Client: The target is an Asp23/Gls24 family envelope stress response protein from Actinomycetes.

Target sequence: MTLGDRDDRRPRSDTGGDDGRGVDLSETLARTVTATEGVAGLHGGMFGEVATYLPGRRVAGIRLSDSGIDVHISLRSDAPVRETADAVRRAVHAVVDSPIHVTVEDIVE

Starting minibinder: SNLPTYHLLIEPVGGEMKAFAVDKEGNKYLVDVDDEELKRFYRILVAMQKDAKKNGKLTKKDAKKHRKIIEENLPNKDAAKLMMEILEKLSQ

Consultant: All the structures and binding outcomes we discuss are computed predictions, not measurements.

Client: Is the V31N mutant better, worse or the same as the starting design for binding the target?

Consultant: About the same, by prediction, so the starting design remains our template. Binder Val31, in a loop, only grazes target Arg82, and asparagine finds no steady partner. Contacts shift along the binder's first strand, with no net benefit.

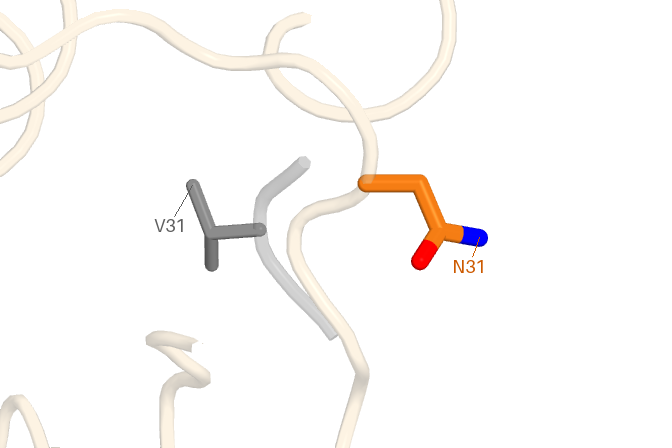
V31N, with the old binder overlaid on the new pose and no target residue near enough to draw; close-ups show old side chains gray, new ones orange and target residues blue. Here and below, any dashes link polar atoms that lie close in one sampled model; the text goes by what most predictions agree on, which may be fewer bonds.

Client: Should I expect D34P to boost binding?

Consultant: No, expect little change, and the template stays. Binder loop residue 34 only brushes target Arg82, whether aspartate or proline, which suggests that its negative charge contributes little.

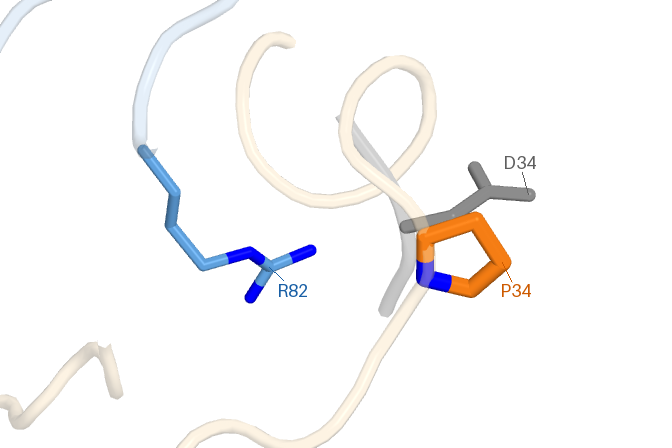
D34P beside target Arg82.

Client: After I10V, does the binder attach to the target better than before?

Consultant: Yes, it is predicted to attach far better, and this mutant becomes the template. In the binder's first strand, Ile10 rests against target Val104. Valine instead sits against target Arg82 and Ala85 and forms a backbone hydrogen bond with target Val102. Binder Leu8 gains another with target Val104, although binder Met17 and Asp35 lose hydrogen bonds to target Arg82. Valine keeps the branching that suits a strand but is one carbon smaller, which may let the binder and target strands pair more closely.

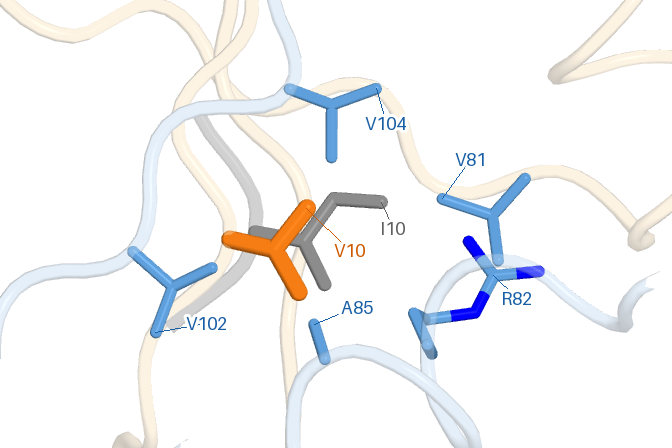
I10V, with the old binder overlaid on the new pose, among target Val81, Arg82, Ala85, Val102 and Val104.

Client: My colleague thinks E11R+K18G+D34L binds more poorly than the template. Is that true?

Consultant: Yes, predicted binding is far poorer. In the template, binder Glu11 hydrogen-bonds to target His101, while binder Lys18 and Asp34 skim target Arg82. The mutant has no reliable bound arrangement to compare. Glycine might loosen the second strand, but no single mutation can be blamed.

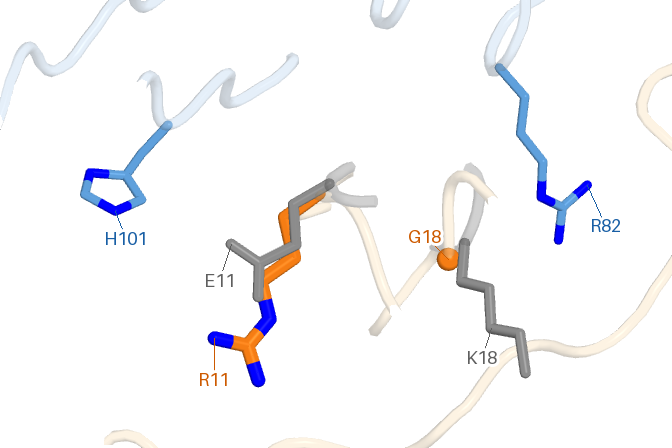
E11R and K18G with target Arg82 and His101.

Client: Would L9G bind less well than the template?

Consultant: Yes, less well in the prediction. Binder Leu9 lightly touches target His101, Val102 and Thr103, and glycine keeps only a faint contact with Val102. Glycine is also flexible, so it may unsettle the strand that pairs with the target.

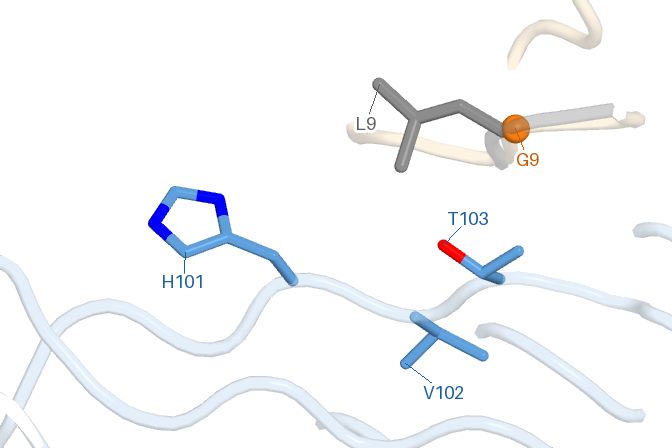
L9G facing target His101, Val102 and Thr103.

Client: Does L8V reduce binding?

Consultant: Yes, it reduces predicted binding, so the binder keeps Leu8. Both residues make the same backbone hydrogen bond from the first strand to target Val104, and the contacts do not explain the decline.

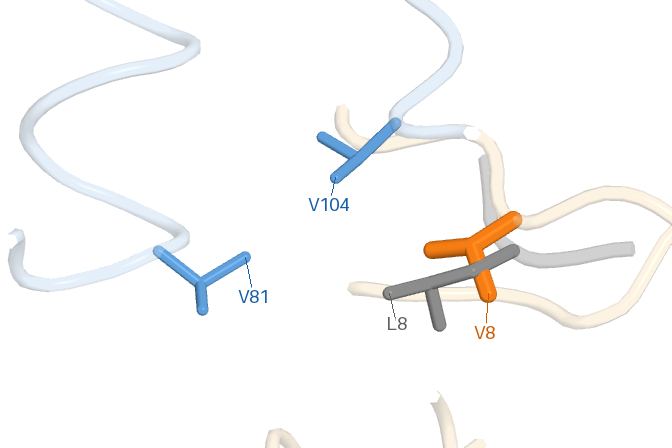
L8V near target Val81 and Val104.

Client: Is H7R better, worse or the same as the template?

Consultant: Better, as modelled, and H7R joins I10V in the template. Histidine and arginine at this first-strand position both lie against target Thr103. Arginine is longer and more reliably positive, but no new contact accounts for the gain.

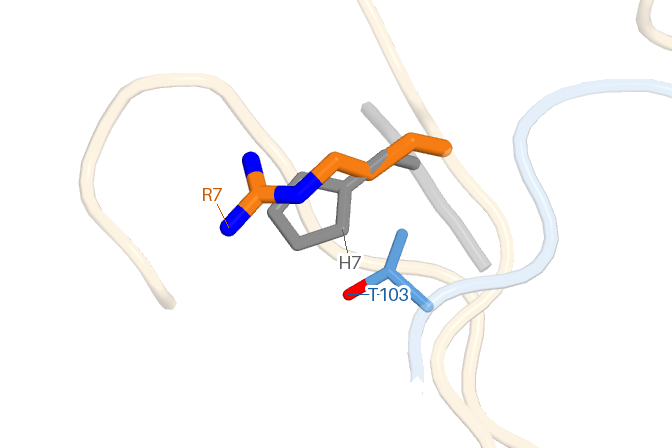
H7R next to target Thr103.

Client: Should I expect a boost from P12I?

Consultant: No, expect a large decline. Binder Pro12, in the first strand, nestles against target Arg89, whereas isoleucine only grazes target Asp86 and Arg89. A salt bridge gained between binder Asp35 and target Arg82 does not compensate. Proline's compact ring and constrained backbone may suit this spot.

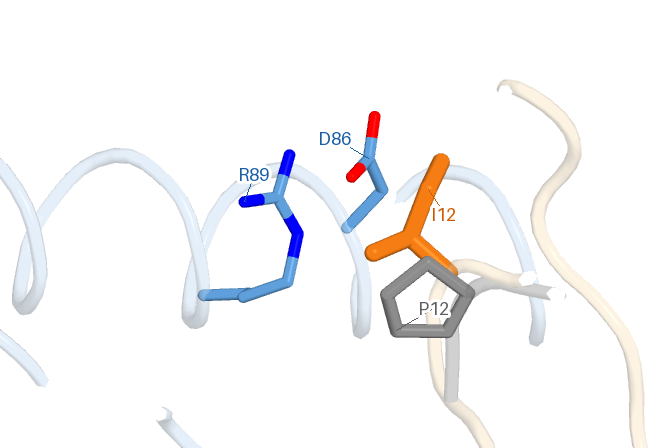
P12I with target Asp86 and Arg89.

Client: Does the binder attach better after L8M+E11N+P12Q?

Consultant: No, it is predicted to attach far less well. Binder Met8 still touches target Val104 but lacks Leu8's backbone hydrogen bond to it. Binder Asn11 skims target Val102 instead of His101, and binder Gln12 retains proline's contact with target Arg89. Binder Arg7 also loses hold of target Thr103. Weaker strand pairing is a plausible cause, though the mutations' effects cannot be separated here.

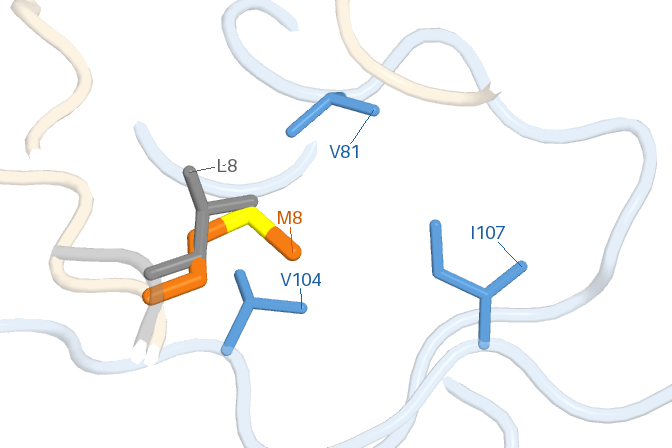
L8M among target Val81, Val104 and Ile107.

Client: Is it true, as my colleague suspects, that V10I+A19W+R43W binds more poorly than the template?

Consultant: Yes, far more poorly by prediction. Binder Ile10 keeps valine's contacts and adds packing against target Val102. In the second strand, binder Ala19 scarcely reaches target Arg82, while tryptophan covers target Val81, Arg82, Ala85 and Val104. In the first helix, binder Trp43 leans on target Ile107, which arginine only brushes. More contact evidently need not help. The bulk may strain the fit, and this mutant also undoes the favorable I10V.

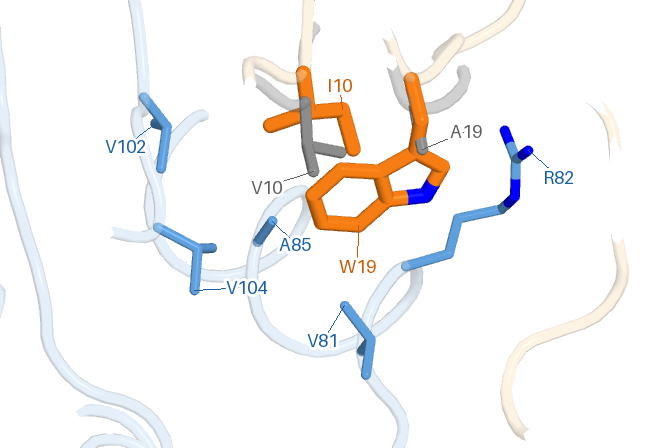
V10I and A19W with target Val81, Arg82, Ala85, Val102 and Val104.

Client: Would M17D+V31E+D35Y bind less well than the template?

Consultant: Yes, far less well in the model, with no dependable placement on the target. In the template, binder Met17 lies across target Arg82, Ala85 and Asp86, and binder Val31 is peripheral. Binder Asp35 touches target Pro80 and hydrogen-bonds to the backbone of target Val81. Placing an acid near target Asp86, or replacing a small hydrogen-bond acceptor with a bulky ring, could each hurt.

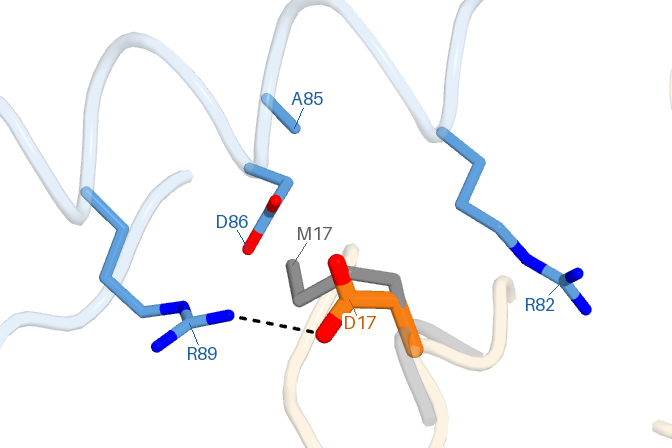
M17D near target Arg82, Ala85, Asp86 and Arg89.

Client: Does Y42L+K64E+I69A reduce binding?

Consultant: No, it greatly increases predicted binding, and all three mutations enter the template. In the first helix, binder Tyr42 contacts target Asp106 and Ile107 and hydrogen-bonds to the backbone of target Glu105. Leucine gives up that bond, keeps both contacts and adds target Val104. Binder Ser1, Leu9 and Arg43 also settle against target Phe47, His101 and Ile107, respectively. Leucine may fit this largely nonpolar patch better. Binder positions 64 and 69, in the second helix, have no steady target contact before or after, but could contribute indirectly.

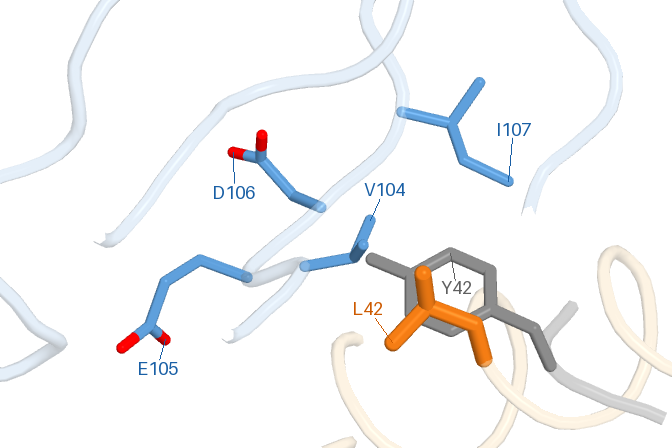
Y42L with target Val104, Glu105, Asp106 and Ile107.

Client: How does S1L+L8Q+D35I compare with the template: better, worse or the same?

Consultant: Far worse, by prediction, and no trustworthy complex emerges. In the template, binder Ser1 meets target Phe47, while binder Leu8 and Asp35 hydrogen-bond to the backbones of target Val104 and Val81. Isoleucine's side chain cannot accept a hydrogen bond as aspartate's does, though either other mutation may matter as much.

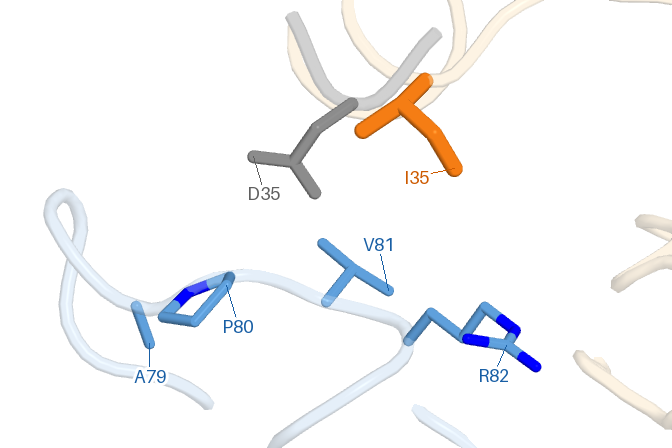
D35I beside target Ala79, Pro80, Val81 and Arg82.

Client: Should I expect E11N to boost binding?

Consultant: No, expect about the same, so the template keeps Glu11. Asparagine sits more snugly against target His101 than glutamate does, and binder Arg7 gains a salt bridge to target Glu49, without net benefit. This hints that the earlier L8M+E11N+P12Q decline owes more to its other mutations, although the template differs.

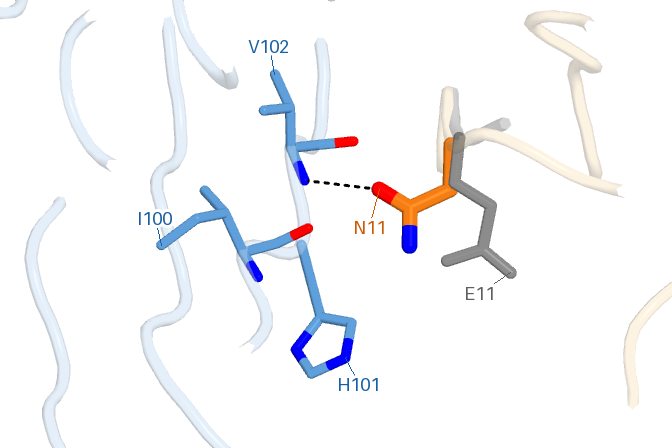
E11N with target Ile100, His101 and Val102.

Client: After A21V+I44L+L87V, does the binder attach better?

Consultant: No, it is predicted to attach about as before, and the template stands. These conservative swaps in the binder's second strand, first helix and third helix involve no lasting target contact. Binder Ser1 parts from target Phe47 at no apparent cost.

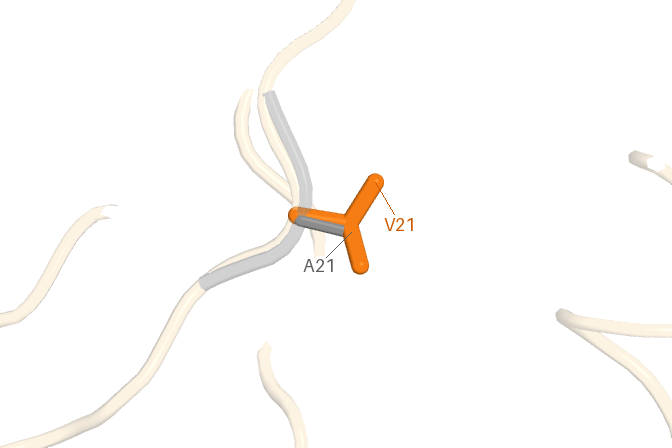
A21V, with no target residue near enough to draw.

Client: My colleague thinks E11A binds more poorly than the template. Do you agree?

Consultant: No, predicted binding is comparable, and the template is unchanged. Binder Glu11 only skims target His101, and alanine has no steady partner, so this side chain seems dispensable.

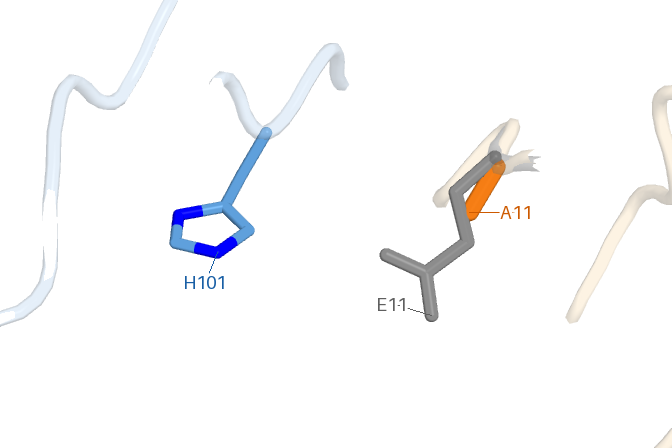
E11A near target His101.

Client: Would A21V+N55G+L87V bind less well?

Consultant: No, about as well in the model, and it is not carried forward. None of these binder positions, including 55 in the first helix, holds the target before or after. The salt bridge from binder Arg7 to target Glu49 appears again, still without a clear gain.

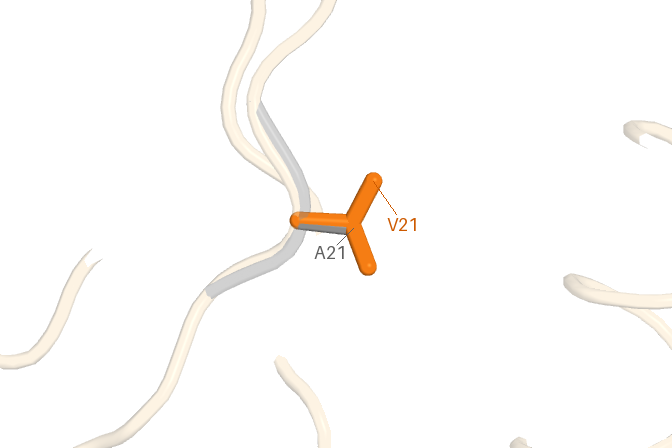
A21V, with no target residue within drawing range.

Client: Does A21V+A69E+A80Y reduce binding?

Consultant: No, predicted binding holds, and the template stays. Old and new residues alike, in the binder's second strand and its second and third helices, lack steady target contacts. Losing the touch between binder Ser1 and target Phe47 again seems harmless.

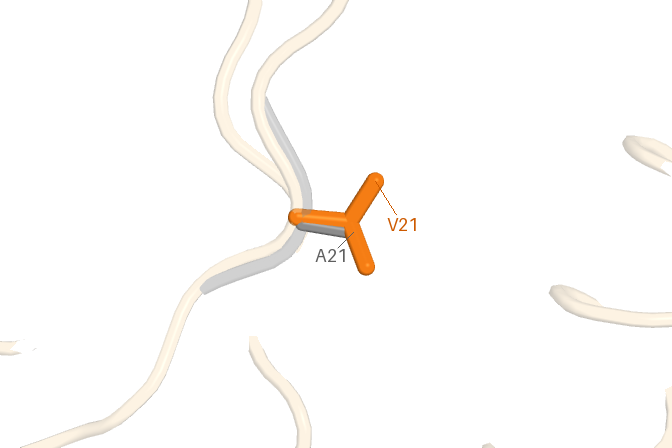
A21V, with no target residue close enough to show.

Client: Which design comes out best overall?

Consultant: The one carrying H7R+I10V+Y42L+K64E+I69A. It is predicted to bind far better than the starting design, with a confidently modelled interface.

Its sequence: SNLPTYRLLVEPVGGEMKAFAVDKEGNKYLVDVDDEELKRFLRILVAMQKDAKKNGKLTKKDAEKHRKAIEENLPNKDAAKLMMEILEKLSQ

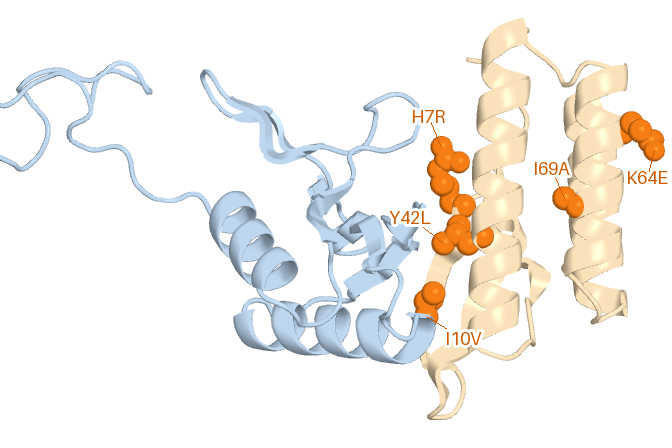
The whole final complex, with the target pale blue, the binder pale orange and side chains that differ from the start as orange spheres.

Client: What does this target want from a binder?

Consultant: The predictions favor a strand that pairs with target Val102 and Val104 through the backbones of binder Val10 and Leu8. Along that binder strand, they prefer arginine to histidine at 7, leucine to valine at 8, leucine to glycine at 9, and, strongly, valine at 10 and proline at 12 to isoleucine.

They also favor a helix alongside, with binder Leu38 against target Val81 and Arg82, and a medium-sized nonpolar residue, binder Leu42, against target Val104 and Ile107, though its benefit is seen only with two other mutations. Binder Asp35 and Lys39 supply hydrogen bonds to the target backbone, and binder Arg43 forms a salt bridge with target Glu109. From the second strand, binder Met17 lies against target Arg82 and Asp86.

The predictions disfavor combinations that add bulk at binder positions 10, 19 and 43, or that replace Asp35, though individual blame is uncertain. The single mutations at binder positions 11, 31 and 34, and mutants altered only away from the interface, make little predicted difference.